# A tryptophan-centred site on a mosquito lectin-like protein

A tryptophan side chain stands out from a helix of this lectin-like protein from Uranotaenia lowii, offering a broad ring to lean on and an NH that can donate a hydrogen bond. Around it lie a second tryptophan, an arginine and a loop carrying a phenylalanine. Our 91-residue minibinder covers this site mainly with its second and fourth helices.

The target, possibly one domain of a larger protein: MQSKVCVLLLAALVSSVASAPEKSSRVINPYVDMKVTRDFWGAWRYCESQGMQMPTITSDVDFNNYRLAISADMNGNWWIGAVDFGASPGSFVWITNGKGVSSPSGYTNWYPNEPNNLNGVERCMELRTQFWNDADCSLQRNVVCQQKTTC

The starting binder: MEELIKALREIYRKFKEGDIDRNELIVKIMPLLVNTDASPEDILEFVREAKKLLKDYPDILDILFEQFKIFLKGRFGDDEEFLEEFDEIVK

Computed backbone of the complex, before any changes:
């Protein structure tokens, strides 16, 4: 028994005891507000302990779903699953796949003039209010996890 | 523990061969520490192995050990002896 759960994780929103009905065509929001705070790495371990991953956001649709998951606290600070350990500041990559944050879609939602790696210690990505910001990985931020796809 | 060290060495090999860059190296090493259930003693041995492998890349080690410390303080903050042992290794 291998990857049998792939379809159920994405299509099982309707909650029947049988397989999810195909007429349940509403997009399942894969982002879940976990209602805890952690430093960035602790957030990652927490998401993995729940069978989830840190959030990867590569489109407007992804970001809208992320915002819907946290809509009750839009003014908080929230981890996004990207880091910048490159030789040049502003080279953020998704920790889930290693690909550059703006690749391939070109989609980003940074504050003006961010990321600037002020003080050389802001290596993690957060949502601050409505925009992406680089942040010190040791800060305590709200945790959103993303359901994994196993197909 | 053996799988942890083997994975670390494979990631380093890819970096040396130019298959992955510095950003990817760090991004691939961190989950080995973050997601392990290894004992504190085995974690310290992993840290020692990382220091040994990357001895010629002190700028990468500085970043990596900074991030290791953030995580280990969050997970083992009550264990002052462990954190002192970690600090001694990364000196």
């Amino acid at each position: 028994m291998q990857s049998k759960v792939c379809v159920l994780l994405l299509a099982a929103l309707v909650s029947s005891v049988a397989s999810a009905p195909e007429k349940s065509s509403r997009v399942i929001n894969p982002y879940v507000d976990m209602k805890v705070t952690r430093d960035f790495w602790g957030a990652w371990r927490y998401c993995e302990s729940q069978g989830m991953q840190m959030p990867t956001i590569t489109s407007d649709v992804d970001f809208n779903n992320y915002r819907l998951a946290i809509s009750a606290d839009m003014n908080g600070n929230w981890w996004i699953g990207a880091v910048d350990f490159g030789a040049s500041p502003g080279s953020f990559v998704w920790i889930t796949n290693g690909k550059g944050v703006s690749s391939p879609s070109g989609y980003t939602n940074w504050y003006p003039n961010e990321p600037n790696n002020l003080n050389g210690v802001e290596r993690c990505m957060e949502l601050r209010t409505q925009f992406w910001n680089d942040a010190d990985c040791s800060l305590q931020r709200n945790v959103v996890c993303q359901q994994k796809t196993t197909c | 523990m053996e799988e942890l060290i083997k994975a670390l060495r494979e990631i380093y090999r890819k970096f040396k061969e130019g298959d992955i860059d510095r950003n990817e190296l760090i991004v691939k090493i961190m989950p080995l520490l973050v997601n392990t259930d290894a004992s504190p003693e085995d974690i310290l041995e992993f840290v020692r192995e990382a220091k040994k492998l990357l001895k010629d890349y002190p700028d990468i080690l500085d970043i990596l050990f900074e991030q290791f410390k953030i995580f280990l303080k969050g997970r083992f903050g009550d264990d002052e002896e462990f954190l002192e042992e970690f600090d001694e290794i990364v000196k």

None of these binders has been made or assayed; structures and binding effects alike are predictions. Each candidate is built on and compared with the baseline, the best design up to that point. Mutations are always in the binder, and the residues they contact are the target's.

## 1. Arg22 to Ile, Ile70 to Leu, Arg75 to His

In the starting binder, Arg22 hydrogen-bonds to the target backbone at Phe85 and Gly86. Ile70 rests against Asp39, Trp41, Cys137 and Ser138, and Arg75 sits near the like-charged Arg45.

This candidate is expected to be a much weaker binder, and we keep the baseline. It has no reliable docked position. Isoleucine's side chain cannot donate hydrogen bonds as arginine's does, a plausible cause, though the other mutations may contribute.

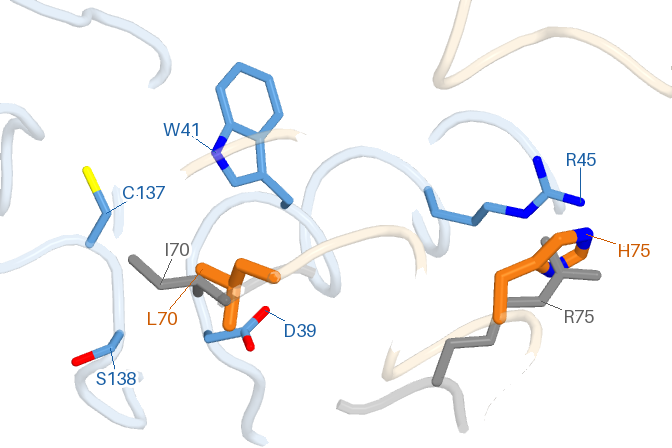
Ile70 to Leu and Arg75 to His near the target's Trp41, Arg45 and Cys137, with old side chains gray, new ones orange and target residues blue. Throughout, dashed lines are the polar contacts of just the one model drawn; the discussion ignores those that don't recur across predictions.

## 2. Ile26 to Met, Ile70 to Ala

Ile26 lies against the target's Phe85, while Ile70 covers the patch between Trp41 and Cys137.

Computed binding goes down, so neither mutation is kept. Met26 still reaches Phe85, but Ala70 has no lasting contact with the target. A methyl group is probably too small for that patch, although the methionine may also cost something.

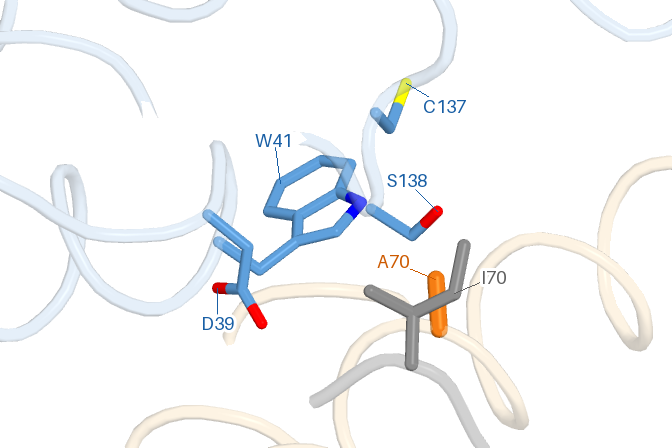
Ile70 to Ala beside the target's Asp39, Trp41, Cys137 and Ser138.

## 3. Glu66 to Lys, Arg75 to Lys

Glu66 only grazes the target's Val121 and Arg123, and Arg75 faces Arg45.

The pair is predicted to be harmless, but with no gain the baseline stands. Lys66 makes no stable contact, and Lys75 keeps a positive charge near Arg45. Presumably little changes because one contact was marginal and the other is chemically preserved.

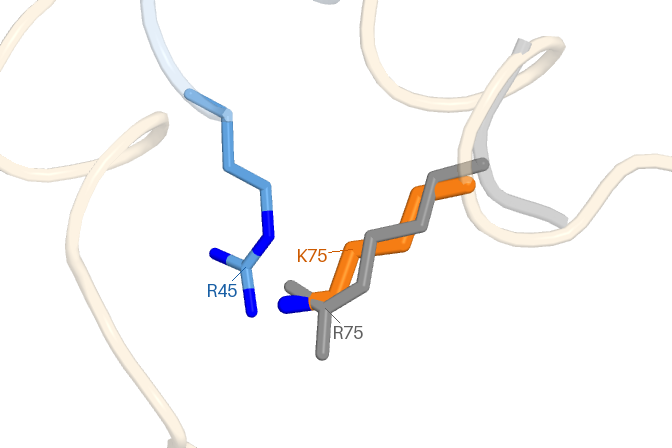
Arg75 to Lys next to the target's Arg45.

## 4. Asp37 to Gln, Gln67 to Phe, Phe71 to Tyr

Asp37 forms a salt bridge with the target's Arg45. Gln67 hydrogen-bonds to Trp41 and nestles against it and Phe85, while Phe71 touches Trp41 and Arg45.

The modelled interaction gets far weaker, and the candidate is dropped. No dependable pose emerges. Losing the salt bridge, or putting a ring where an amide met Trp41, could explain this, but we cannot separate the effects.

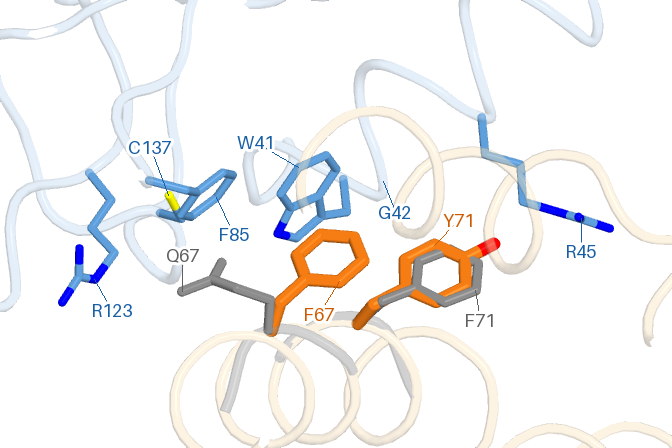
Gln67 to Phe and Phe71 to Tyr, overlaid on the earlier design's pose, near the target's Trp41, Arg45 and Phe85.

## 5. Gln67 to Met, Arg75 to Thr

Gln67 supplies the hydrogen bond to the target's Trp41; Arg75 is the positive neighbour of Arg45.

These mutations are expected to hurt badly and are discarded. The binder's placement becomes uncertain. Methionine is about as long as glutamine but a poor hydrogen-bond acceptor, which suggests that the amide oxygen matters, though Thr75 is not cleared.

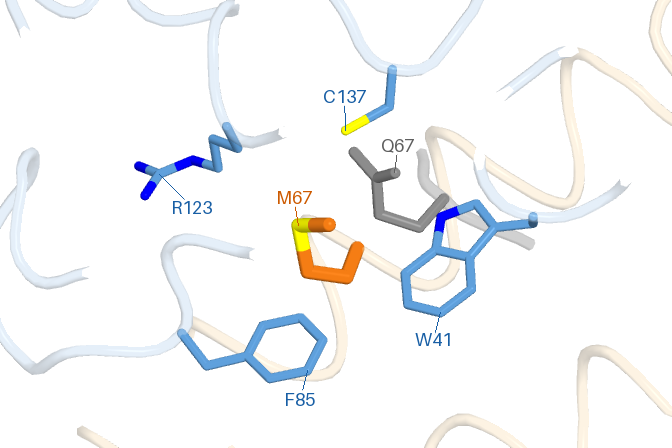
Gln67 to Met among the target's Trp41, Phe85, Arg123 and Cys137.

## 6. Val27 to Ile, Asn35 to Phe

On helix 2, Val27 touches the target's Ile95 and Asn35 touches Glu48.

This candidate is expected to be a stronger binder and becomes the baseline. Ile27 now meets Val83, Phe85 and Val93, while Phe35 spreads across Trp44, Arg45 and Glu48. Both seem to bury more nonpolar surface, and an aromatic ring is a natural partner for tryptophan and arginine. How the gain divides between them is unknown.

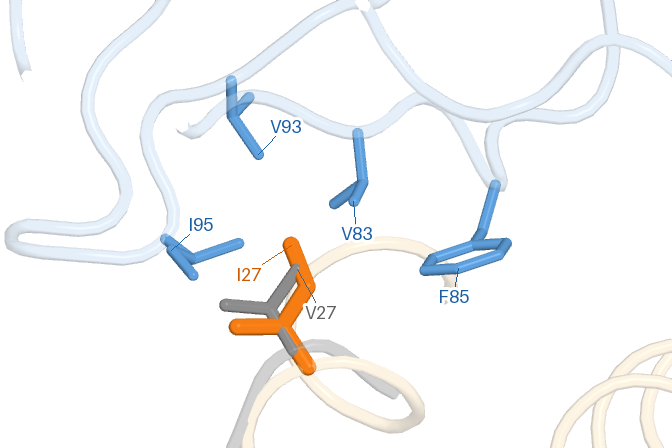
Val27 to Ile beside the target's Val83, Phe85, Val93 and Ile95.

## 7. Thr36 to Ile, Gln67 to Asn

The backbone of Thr36 hydrogen-bonds to the target's Arg45. Gln67, besides bonding to Trp41, fits against Trp41, Phe85 and Cys137 in this baseline.

Computed binding goes down sharply, and both mutations are set aside. Asn67 keeps the hydrogen bond and its contact with Trp41 but falls short of Phe85 and Cys137. Ile36 merely brushes Arg45, and the binder's Arg22 loses its bond to Gly86. Reach may therefore matter at position 67, although the disturbed loop could be equally responsible.

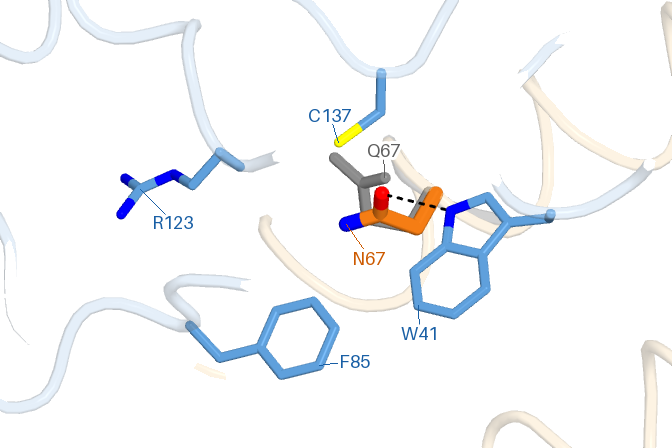
Gln67 to Asn with the target's Trp41, Phe85, Arg123 and Cys137.

## 8. Asn23 to His, Val34 to Ser

Asn23 touches the target's Phe85 and hydrogen-bonds to the backbone there and at Ser91. Val34 sits against Trp41 and Arg45, bonding to the latter through its own backbone.

The combination is predicted to be very harmful, so the baseline holds. No convincing complex forms. Serine would strip nonpolar cover from Trp41, and histidine may crowd the Phe85 loop; either could be the cause.

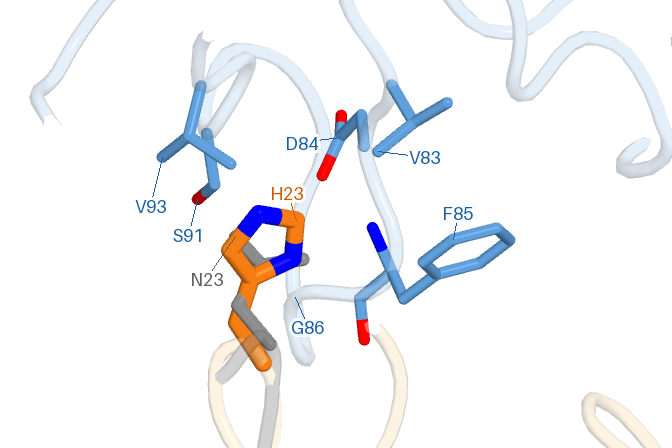
Asn23 to His, overlaid on the earlier design's pose, near the target's Phe85, Gly86, Ser91 and Val93.

## 9. Arg22 to Ser, Asn23 to Ala

Both residues hydrogen-bond to the target's backbone, Arg22 at Phe85 and Gly86, Asn23 at Phe85 and Ser91. Arg22 also touches Ala87 and lies near the like-charged Arg123.

The modelled interaction gets much weaker, and we keep neither mutation. The docking is unreliable. Shortening both side chains probably leaves this end of helix 2 without a polar hold on the loop.

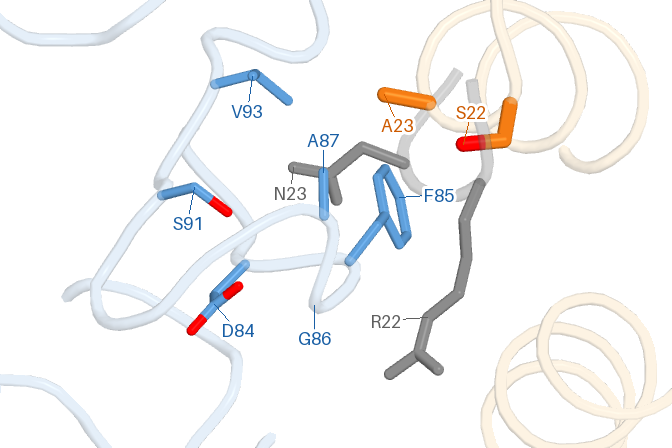
Arg22 to Ser and Asn23 to Ala by the target's Phe85, Gly86, Ala87 and Ser91.

## 10. Phe35 to Trp, Phe71 to Leu

Phe35 spans the target's Trp44, Arg45 and Glu48; Phe71 contacts Trp41 and Arg45.

This candidate is expected to be a weaker binder and goes no further. Trp35 keeps Trp44 and Glu48, and Leu71 keeps Trp41, but both lose Arg45. So do the binder's Thr36 and Asp37, whose hydrogen bond and salt bridge disappear. The pair appears to unsettle the network around that arginine.

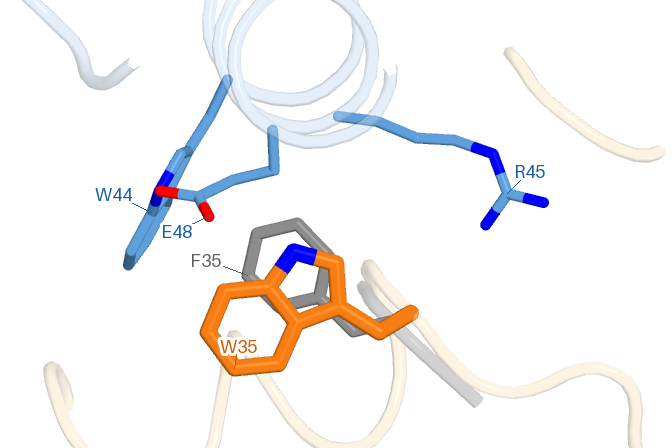
Phe35 to Trp against the target's Trp44, Arg45 and Glu48.

## 11. Asn23 to Ala, Tyr57 to His, Phe71 to Leu

Asn23 bonds to the target backbone at Phe85 and Ser91, Tyr57 sits in a loop with no persistent target contact, and Phe71 touches Trp41 and Arg45.

Computed binding goes up, and all three mutations enter the baseline. Ala23 lies against Phe85, Leu71 against Trp41, and His57 remains off the interface. The binder's Arg75 now touches Arg45, while Thr36 loses its bond to it.

The contacts do not readily explain the gain. Still, Ala23 and Leu71 are tolerated here, which shifts suspicion onto Ser22 in candidate 9 and Trp35 in candidate 10.

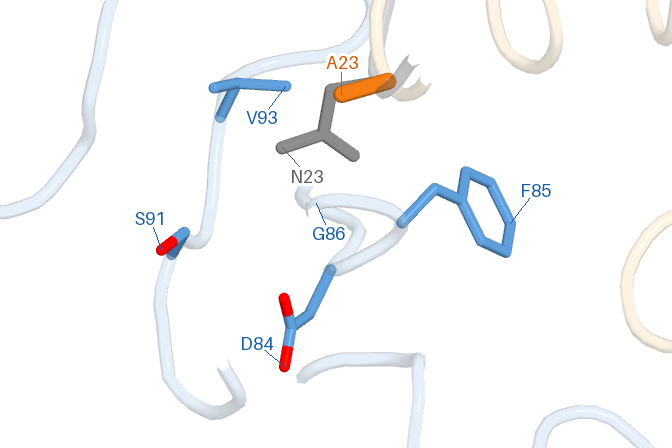
Asn23 to Ala beside the target's Phe85, Gly86, Ser91 and Val93.

## 12. Ile26 to Met, Gln67 to Arg, Leu71 to Tyr

Ile26 contacts the target's Phe85 and Leu71 contacts Trp41. Gln67 touches both, along with Cys137, and hydrogen-bonds to Trp41.

Together these are expected to hurt severely, leaving the baseline as it is. No pose can be trusted. Arginine is a likely contributor, since it cannot accept a hydrogen bond from Trp41 and would bring positive charge near the target's Arg123.

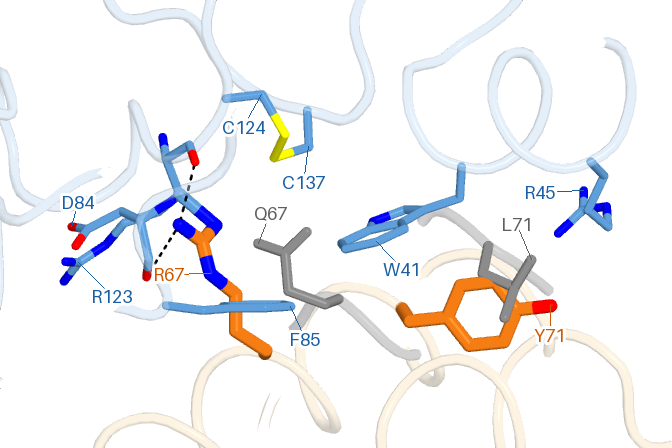
Gln67 to Arg and Leu71 to Tyr near the target's Trp41, Arg45, Phe85 and Arg123.

## 13. Pro31 to Gly, His57 to Tyr

Pro31, within helix 2, leans on the target's Trp44. His57 has no regular partner on the target, and its mutation restores the starting residue.

The pair is predicted to be helpful and gives us a new baseline. Gly31 hardly reaches Trp44, and Tyr57 stays off the interface. Elsewhere, Ala23 gains the target's Val93, Ile27 gains Ile95, and Thr36 recovers its bond to Arg45. The binder also gives up the Arg22 bond to Phe85, the Ile70 contact with Asp39 and the Arg75 contact with Arg45. Removing proline may let the helix settle differently, though its effect is not isolated.

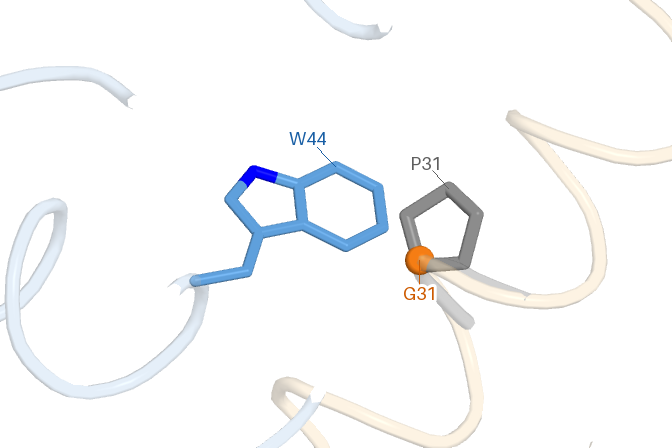
Pro31 to Gly next to the target's Trp44.

## 14. Glu66 to Asp, Arg75 to Asp

Glu66 now rests on the target's Arg123 and forms a salt bridge with it. Arg75 remains near Arg45.

Computed binding is essentially level, so the baseline stays. The shorter Asp66 loses hold of the target. Asp75 makes a salt bridge with Arg45, but Thr36 and Asp37 lose their bonds to that residue. The arginine seems simply to exchange partners.

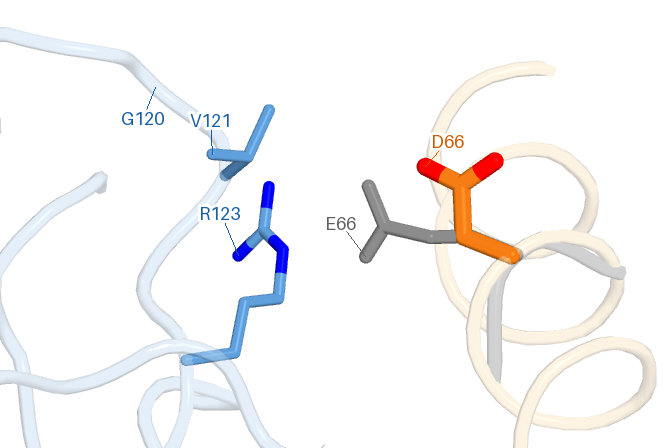
Glu66 to Asp near the target's Gly120, Val121 and Arg123.

## 15. Arg22 to Trp, Glu24 to Gln

Arg22 hydrogen-bonds to the backbone of the target's Gly86, and Glu24 just skims Gly98.

The modelled interaction gets weaker, and the candidate is not retained. Trp22 bonds to the Phe85 backbone instead, while Gln24 remains marginal. Ala23 loses Phe85 and Val93, and Glu66 no longer rests on Arg123. The bulky indole may be holding this end of the helix away from the loop.

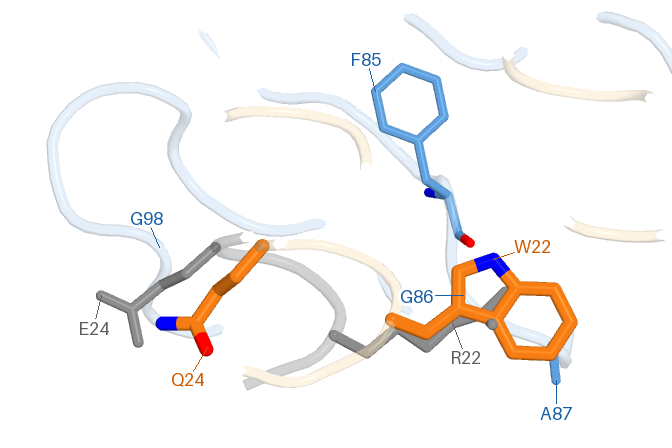
Arg22 to Trp and Glu24 to Gln with the target's Phe85, Gly86, Ala87 and Gly98.

## 16. Glu66 to Arg, Gln67 to Glu

Glu66 pairs with the target's Arg123. Gln67 bonds to Trp41 and fills the space bounded by Trp41, Phe85 and Cys137.

These mutations are predicted to be harmless, without displacing the baseline. Arg66 finds Val121 and a salt bridge with Asp136, while Glu67 reproduces the glutamine's contacts. Glutamate has the same length and also offers an accepting oxygen, which is probably what position 67 needs.

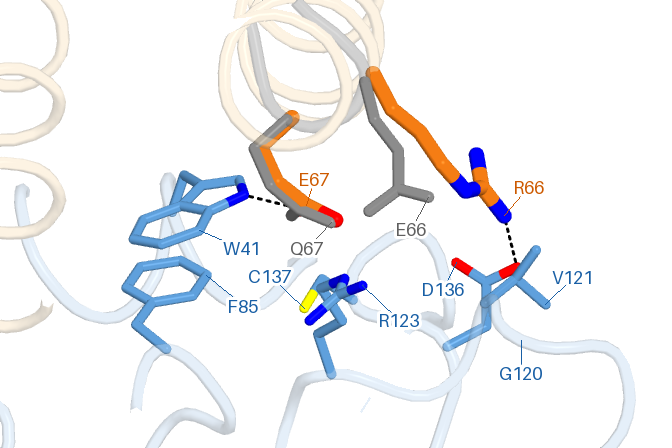
Glu66 to Arg and Gln67 to Glu near the target's Trp41, Phe85, Arg123 and Asp136.

## 17. Gln67 to Gly, Leu71 to Tyr

Both residues touch the target's Trp41, with Gln67 adding its hydrogen bond and reaching Phe85 and Cys137.

Computed binding goes down, and the baseline is kept. Gly67 makes only glancing contact with Trp41. Tyr71 stays on that ring and hydrogen-bonds to Arg45, but Thr36 loses its bond to Arg45 and Ile27 loses Val83. The new bond apparently cannot repay these losses. Because this binder still docks, tyrosine alone seems unlikely to explain candidates 4 and 12.

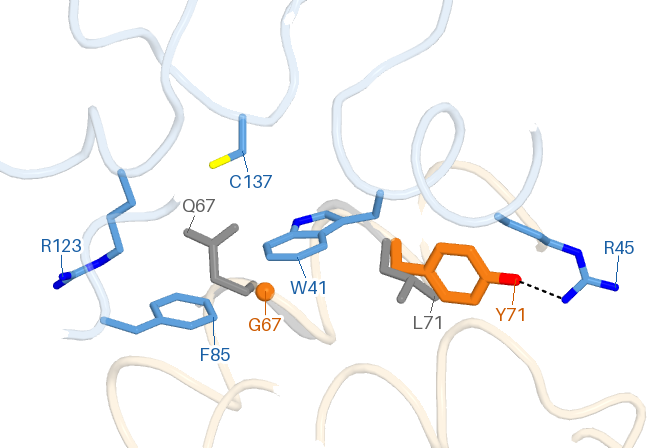
Gln67 to Gly and Leu71 to Tyr near the target's Trp41, Arg45, Phe85 and Cys137.

## What the target wants

The best design overall is candidate 13: MEELIKALREIYRKFKEGDIDRAELIIKIMGLLVFTDASPEDILEFVREAKKLLKDYPDILDILFEQFKILLKGRFGDDEEFLEEFDEIVK

It differs from the start by Asn23 to Ala, Val27 to Ile, Pro31 to Gly, Asn35 to Phe and Phe71 to Leu. It is expected to be a much stronger binder, and its interface is modelled with confidence.

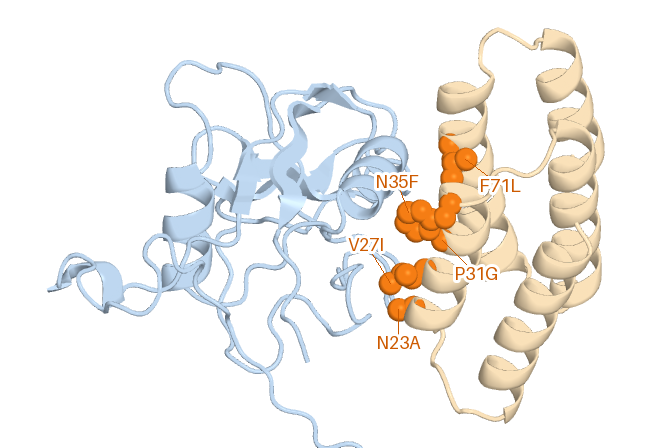
The final complex, with the target pale blue, the binder pale orange and side chains that differ from the start as orange spheres.

The predictions favor nonpolar cover around the target's Trp41, from the binder's Met30, Val34, Ile70 and Leu71, together with a hydrogen-bond acceptor of glutamine's length at position 67. They also favor Ala23, Ile26 and Ile27 against Phe85, Arg22 bonding to that loop's backbone, and Phe35 over Trp44, with glycine accepted at position 31. The target's Arg45 is held by the backbone of Val34 and Thr36 and by the charge of Asp37. Positions 66 and 75 appear permissive, each tolerating either charge.

Since mutations came in groups, the cautions are inferences. The predictions argue against replacing Arg22, shrinking Val34 or Ile70, enlarging Phe35 to tryptophan, and making position 67 shorter, nonpolar or positively charged.